User: The target is a B box-type domain-containing protein from Petrosaviidae.

Target sequence: MGSSGEMPIWLENLLSEKFFVPCSQHEGVKKNEKNILCLDCCFGFCPHCIHPHRSHRLLQIRRYVYHDVVRVEDLEKLIDMCLIQSYTTNSAKVAFLNPRTQSRPFRGSGNGCRSCDRPLQEGFLYCSVSCKVTTLHVEDEW

Starting minibinder: QLTIDEFLRANARYVKELLSKMVYGDDDDYSAEERRGIEAEFEAFMQRLMQATGVQADEAAPEEILDWVLNN

Predicted structure:
Amino acid sequence: MGSSGEMPIWLENLLSEKFFVPCSQHEGVKKNEKNILCLDCCFGFCPHCIHPHRSHRLLQIRRYVYHDVVRVEDLEKLIDMCLIQSYTTNSAKVAFLNPRTQSRPFRGSGNGCRSCDRPLQEGFLYCSVSCKVTTLHVEDEW
Amino acid sequence: QLTIDEFLRANARYVKELLSKMVYGDDDDYSAEERRGIEAEFEAFMQRLMQATGVQADEAAPEEILDWVLNN
């Protein structure tokens, strides 16, 4: 993924930021891990740092089975989420931000992610937000 | 010995419930201790799966369990 300026900075930072690390301003406080991205300031912070950003556009980051996800309903307001495989959790659909380590294929399916070849459920082309963004950027569909 | 599909089918309700608890963020009610407990429970489930099926960890990674649940 390039930093050519063809992709919004907040999206670049969403995909590259290390979430769920302790906030330096709130060491020793419960729930002090970075899990919110400010779309207007383009950086992540913990819930205790939210006050200066209350009127800004915010995106909540979650973890699902050891990896960072976002709710589809939140991110689809901002970018086209079509063809990215989603997962239902507690009545909410989530999508992974980045590709995950691939085990040997269980099914042997021919339907793989166009960027990283992870096997996908029929009807999807990308395993994660990063894989879709990377593929569209390479194909110059902007 | 069971296949992965047979094992998961026999434990389908349990694995679906367990995976539904594997989601979290600061707006969730789970404490750090509760999260470690849920993760330990999932790891123990994965061990039982490998023992019952004879498969290795690289064949029964968490991602494969997610795919099974998605399709069943």
């Amino acid at each position: 993924m390039g930093s050519s300026g063809e992709m919004p900075i907040w999206l670049e930072n969403l995909l590259s930021e290390k979430f769920f690390v302790p906030c330096s301003q709130h060491e020793g406080v419960k729930k002090n891990e970075k899990n919110i991205l400010c779309l207007d300031c383009c950086f992540g912070f913990c819930p205790h740092c939210i006050h200066p950003h209350r009127s800004h556009r915010l995106l909540q980051i979650r973890r699902y089975v050891y990896h960072d996800v976002v709710r589809v309903e939140d991110l689809e307001k901002l970018i086209d989420m079509c063809l990215i495989q989603s997962y239902t959790t507690n009545s909410a659909k989530v999508a992974f931000l980045n590709p995950r380590t691939q085990s040997r294929p269980f099914r042997g399916s021919g339907n793989g992610c166009r960027s990283c070849d992870r096997p996908l459920q029929e009807g999807f082309l990308y395993c994660s937000v990063s894989c879709k963004v990377t593929t569209l950027h390479v194909e110059d569909e902007w | 010995q069971l296949t992965i599909d047979e094992f998961l089918r026999a434990n389908a309700r349990y694995v679906k419930e367990l995976l539904s608890k594997m989601v979290y963020g600061d707006d969730d009610d789970y404490s750090a201790e509760e999260r470690r407990g849920i993760e330990a429970e999932f790891e123990a489930f994965m061990q039982r799966l490998m023992q019952a099926t004879g498969v290795q960890a690289d064949e029964a990674a968490p991602e494969e369990i997610l795919d099974w649940v998605l399709n069943n």

All structures and outcomes here are model predictions, not experimental results.

Is D28P/E39I/E64K in the binder predicted to raise affinity?

Expert: No, predicted affinity falls sharply. In the starting design, our baseline, loop residue D28 forms a salt bridge with target R62 and a backbone hydrogen bond to target K31. E39 in helix 2 rests on target Y66, and E64 in helix 3 grazes target R104. The variant has no reliable pose. Losing acidic groups near arginines may hurt, but no single change can be blamed.

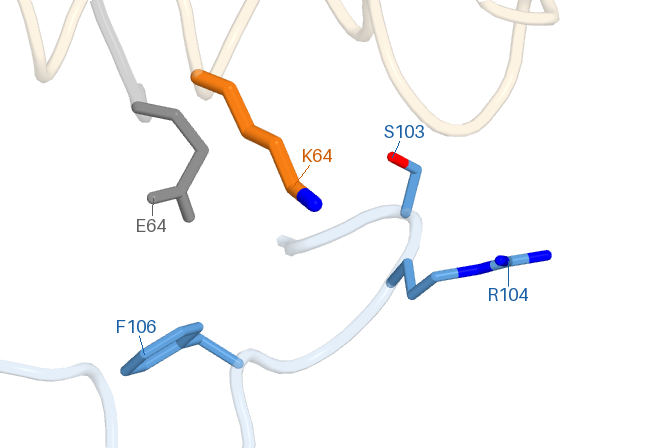
E64K near target S103, R104 and F106, with the old side chain gray, the new one orange and target residues blue. Each close-up shows one of several predicted models, with close polar atoms joined by dashes; the text follows the consensus of the predictions, so the two can differ.

User: What is the expected outcome of M22R/D28E/N71S relative to the baseline?

Expert: Likely severely impaired. M22 in helix 1 lies against target Y64, V65 and Y66, and its backbone hydrogen-bonds to that of V65. Arginine may suit this largely hydrophobic patch poorly. However, the variant also alters binder D28 and N71, which brushes target Q121, and it cannot be placed with confidence.

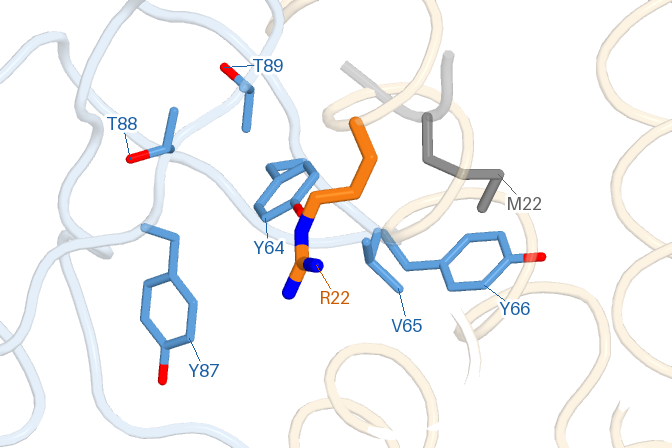
M22R laid onto the earlier pose, near target Y64, V65, Y66 and Y87.

User: Would the binder bind better or worse after M22Y alone?

Expert: Worse, according to the prediction. No dependable pose emerges to show the new contacts. Flexible methionine perhaps fits against target Y64, V65 and Y66 more easily than a bulky ring does.

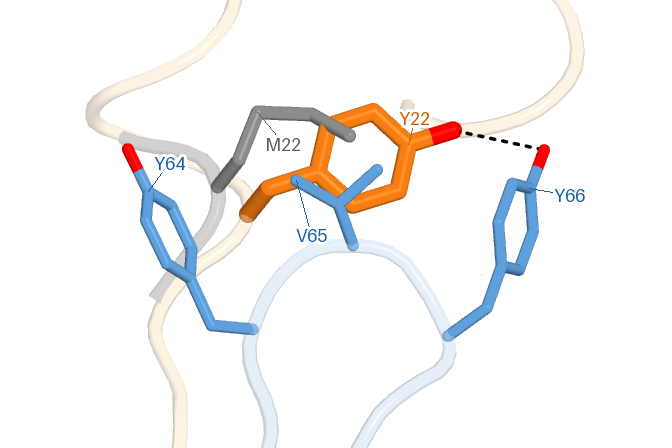
M22Y beside target Y64, V65 and Y66.

User: Will the target be bound less tightly after F42I?

Expert: Yes, much less tightly in the model. F42 in helix 2 leans on target Y66, and with isoleucine the binder's placement becomes uncertain. This suggests that the pose needs the ring's size or shape as well as its hydrophobicity.

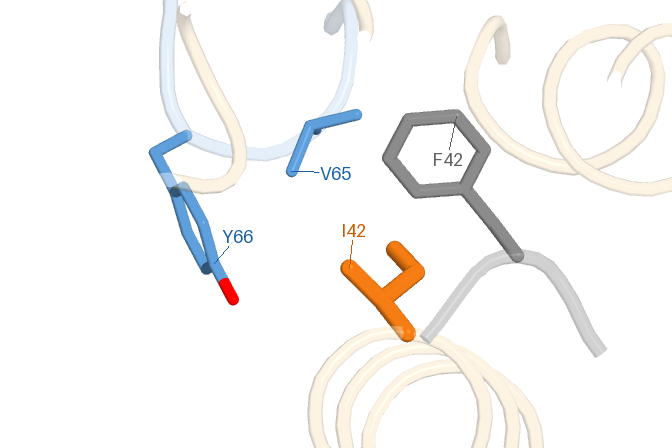
F42I beside target V65 and Y66.

User: Is N71D deleterious to binding?

Expert: No, it is predicted to be neutral, and the baseline stays. N71, at the end of helix 3, only skims target Q121, and aspartate finds no lasting partner. Shifts elsewhere may cancel out: for example, binder D67 gains a salt bridge with target R100, while binder L70 leaves target Q85 and Q121.

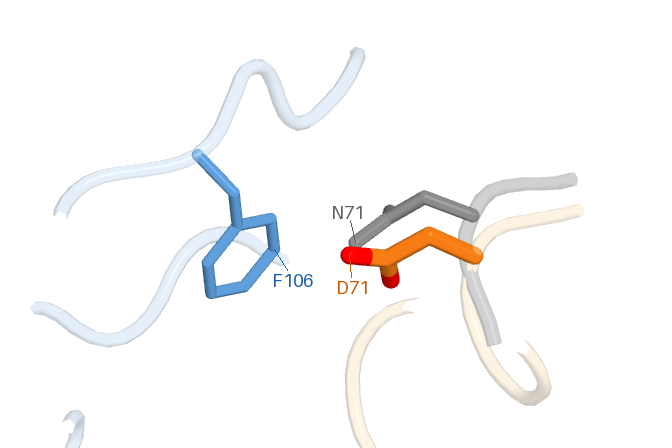
N71D near target F106, with the old binder laid onto the new pose.

User: Does D5W/E39L/E59Y bring a gain in affinity?

Expert: No, it greatly reduces computed affinity. D5 in helix 1 has no stable target contact, E39 rests on target Y66, and E59 in helix 3 just reaches target R104. Replacing E39 is a plausible cause, but the changes come together and leave no trustworthy pose to examine.

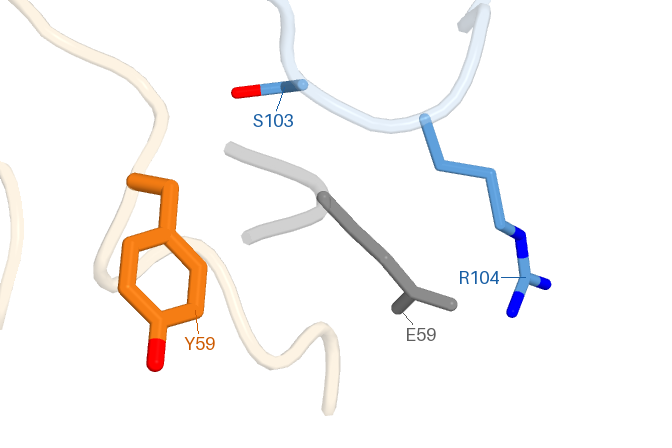
E59Y laid onto the earlier pose, near target S103 and R104.

User: How should G25L/D26L compare with the baseline?

Expert: Binding is likely impaired. In the binder's loop, G25 has only glancing contacts, whereas L25 lies against target R62. L26 keeps the backbone hydrogen bond to target K31 and picks up target E33, but loses aspartate's hydrogen bond to target N35 and its contact with P47. The new packing may not repay the lost hydrogen bond or glycine's flexibility.

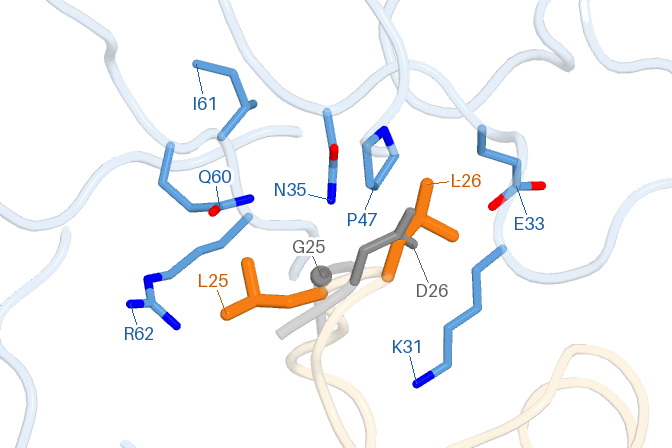
G25L/D26L among target K31, E33, N35, P47 and R62.

User: Is binding better or worse with D5N/F42N?

Expert: Far worse, the model suggests, with no convincing pose. Binder D5 has no regular partner, so suspicion falls on F42N, which swaps the ring against target Y66 for a small polar group. That inference agrees with F42I.

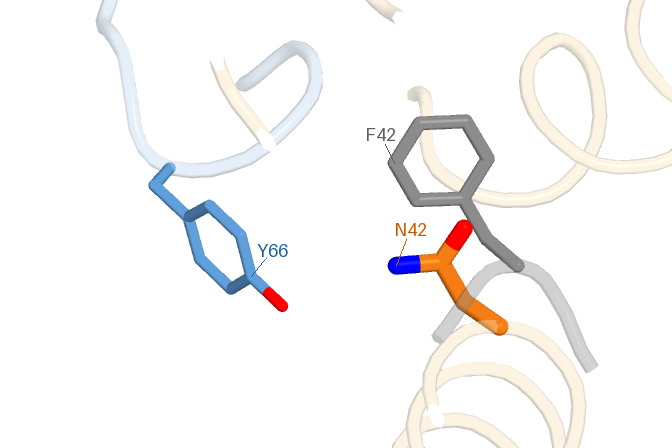
F42N beside target Y66.

User: Will the target be held less tightly after D26R/F42V/L70N?

Expert: No, about as tightly in the prediction, but in a different pose. Binder D26 originally meets target K31, N35 and P47, whereas R26 only brushes target S91. V42 gives up the packing with target Y66 and grazes V65, and N70 loses leucine's contacts with target Q85, Y87 and Q121. These contacts do not explain the even result, and the baseline stays.

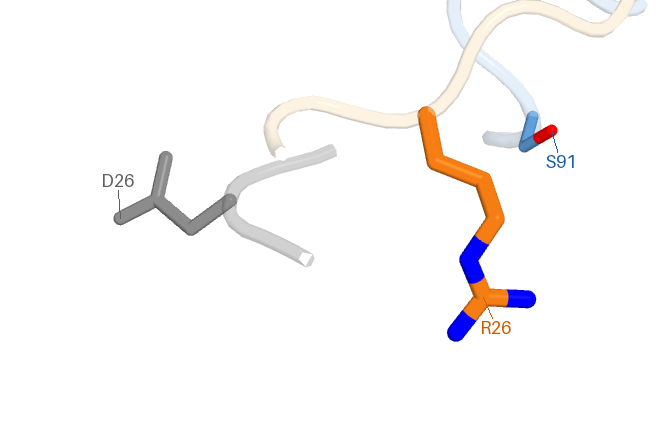
D26R near target S91, with the old binder laid onto the new pose.

User: Is F42V deleterious by itself?

Expert: Yes, it is predicted to be highly deleterious. The ring against target Y66 is gone, and no pose is well supported. Valine's tolerance in the previous variant therefore seems to depend on the accompanying changes and their different pose.

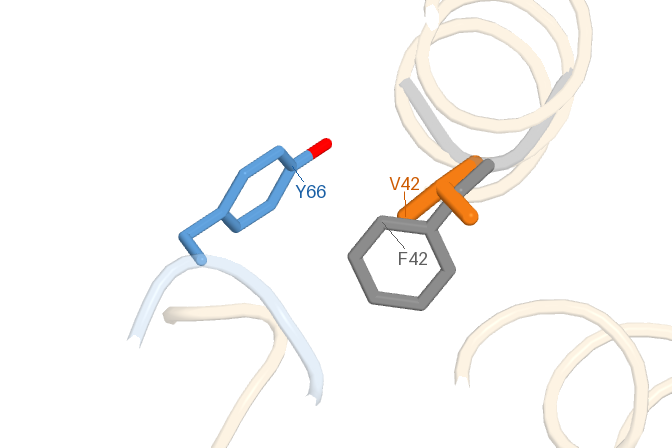
F42V laid onto the earlier pose, beside target Y66.

User: Is L66V a gain-of-affinity change?

Expert: Yes, predicted affinity improves, and this becomes the baseline. In helix 3, L66 contacts target Y64, V65, Y87 and F96, while valine keeps only V65 and Y87. Elsewhere, binder D29 and D67 gain salt bridges with target R62 and R100 respectively, and binder E63 meets target H67, although M22 loses target Y64. The shorter side chain may let the binder settle into better polar contacts.

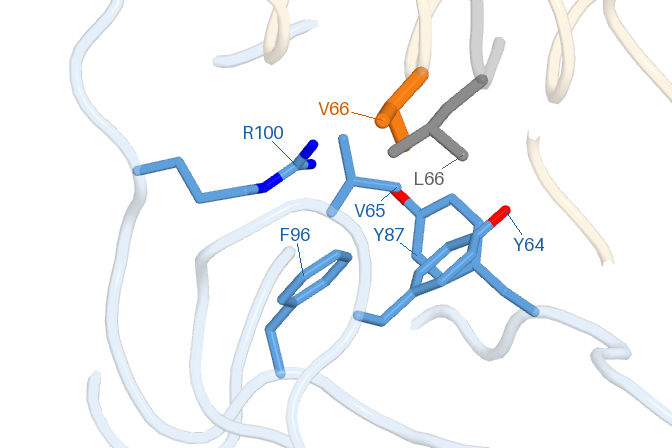
L66V among target Y64, V65, Y87, F96 and R100.

User: What is expected of Y24P/G25D against this new baseline?

Expert: Binding is likely much impaired. The backbone of binder Y24 hydrogen-bonds to that of R63, in a target strand, and G25 now makes backbone hydrogen bonds to target N35 and Q60. Proline lacks an amide hydrogen, and both changes restrict the backbone, so either could disrupt this pairing. The variant yields no credible pose to settle the matter.

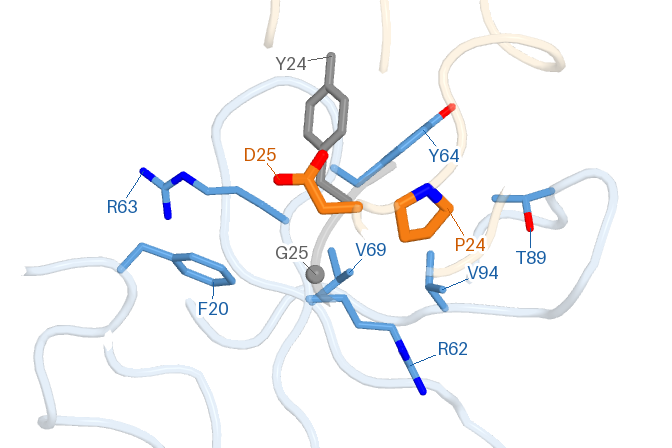
Y24P/G25D near target F20, R62, R63 and Y64.

User: Would the binder do better or worse after E43D?

Expert: Neither, predicted binding is similar. E43 in helix 2 hydrogen-bonds to target Y66, and the shorter aspartate does too, so either length appears sufficient. The baseline keeps E43.

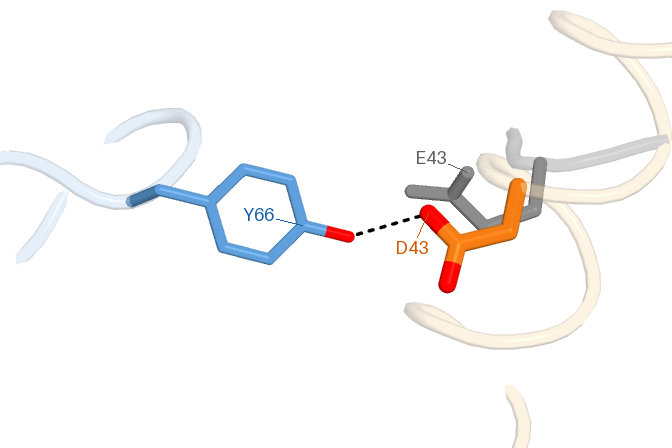
E43D beside target Y66.

User: Will V23E/Q51E loosen the hold on the target?

Expert: No, modelled binding is far tighter, and both changes join the baseline. Loop residue V23 sits against target R62, T89 and N90. Glutamate makes a salt bridge with R62, hydrogen-bonds to T89 and N90, and also touches target Y64. Binder E63 gains a salt bridge with target R100 as well. Position 51 in helix 2 has no persistent contact either way, so V23E is the likelier cause, though it is not tested alone.

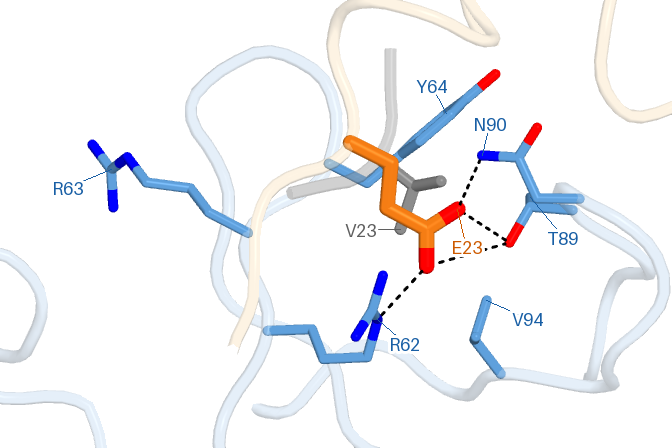
V23E among target R62, Y64, T89 and N90.

User: Is going back to leucine, with V66L, deleterious now?

Expert: Yes, strongly so in the prediction. Leucine keeps valine's contacts with target Y64 and V65 and adds F96 and R100. Yet binder E23 loses its hydrogen bond to target T89, and binder E43 loses its bond to target Y66. The extra bulk may push distant parts of the interface out of register. V66 stays.

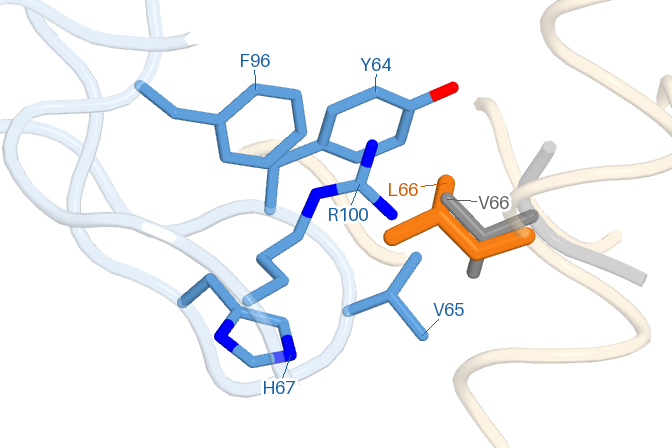
V66L among target Y64, V65, F96 and R100.

User: Does D26P/D28T/P62H increase affinity?

Expert: Yes, computed affinity improves, and all three changes carry forward. P26 keeps aspartate's contact with target Q60 but gives up its salt bridge with target R62. T28 loses a faint contact with target K31, and binder position 62 in helix 3 has no stable partner before or after. Binder E59 gains a hydrogen bond to target T101. These contacts explain little, though proline may stiffen the loop in a useful shape.

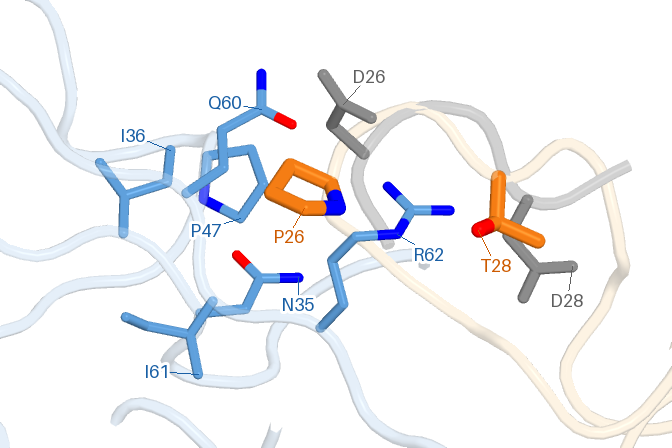
D26P/D28T near target N35, P47, Q60 and R62.

User: What outcome is expected for G25D alone, relative to that baseline?

Expert: Binding is likely far weaker, so G25 stays. Glycine scarcely reaches target R62, while aspartate forms a salt bridge with it. However, binder E23 and D27 both lose their own bridges to that arginine. The new acid apparently competes with better-placed partners, and may also strain the loop.

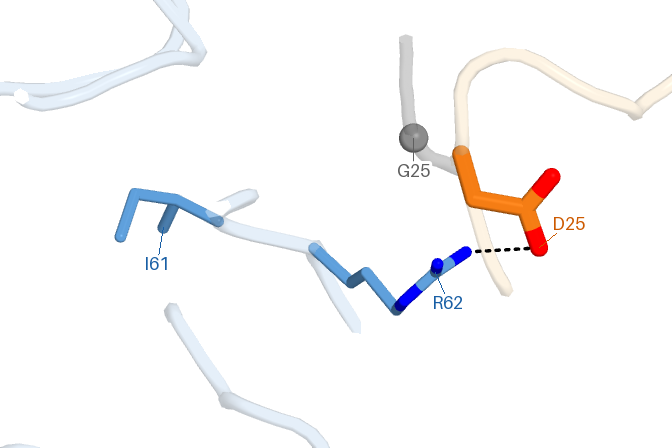
G25D beside target I61 and R62.

User: Which design is best overall, and what does this target want from a binder?

Expert: The best carries V23E/D26P/D28T/Q51E/P62H/L66V. It is predicted to bind far better than the start, with a confidently modelled interface.

Final sequence: QLTIDEFLRANARYVKELLSKMEYGPDTDYSAEERRGIEAEFEAFMQRLMEATGVQADEAAHEEIVDWVLNN

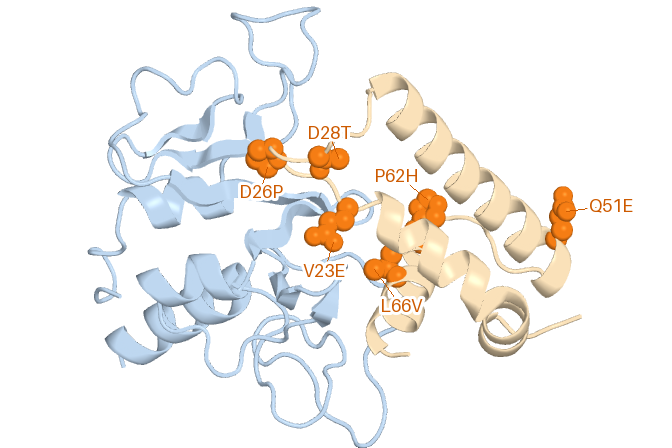
The final complex, with the target pale blue, the binder pale orange and side chains that differ from the start as orange spheres.

The predictions favor a binder whose backbone, at M22 and Y24, pairs with target V65 and R63. Around target Y64, V65 and Y66, they prefer hydrophobic side chains of particular sizes: methionine at binder position 22, phenylalanine at 42, and valine over leucine at 66. Binder L70 extends that patch to target Y87 and F96, and either acid at position 43 can hydrogen-bond to target Y66.

They also favor well-placed acids facing the target's arginines: binder E23 and D27 at R62, E63 and D67 at R100, and E64 at R104. E23 suits its site especially well, since it also hydrogen-bonds to target T89 and N90.

In this pose, the predictions argue against shrinking F42, putting tyrosine at 22 or restoring leucine at 66. Variants that replace G25 also fare poorly, even when they add a salt bridge, so a new contact is best judged alongside the contacts it displaces.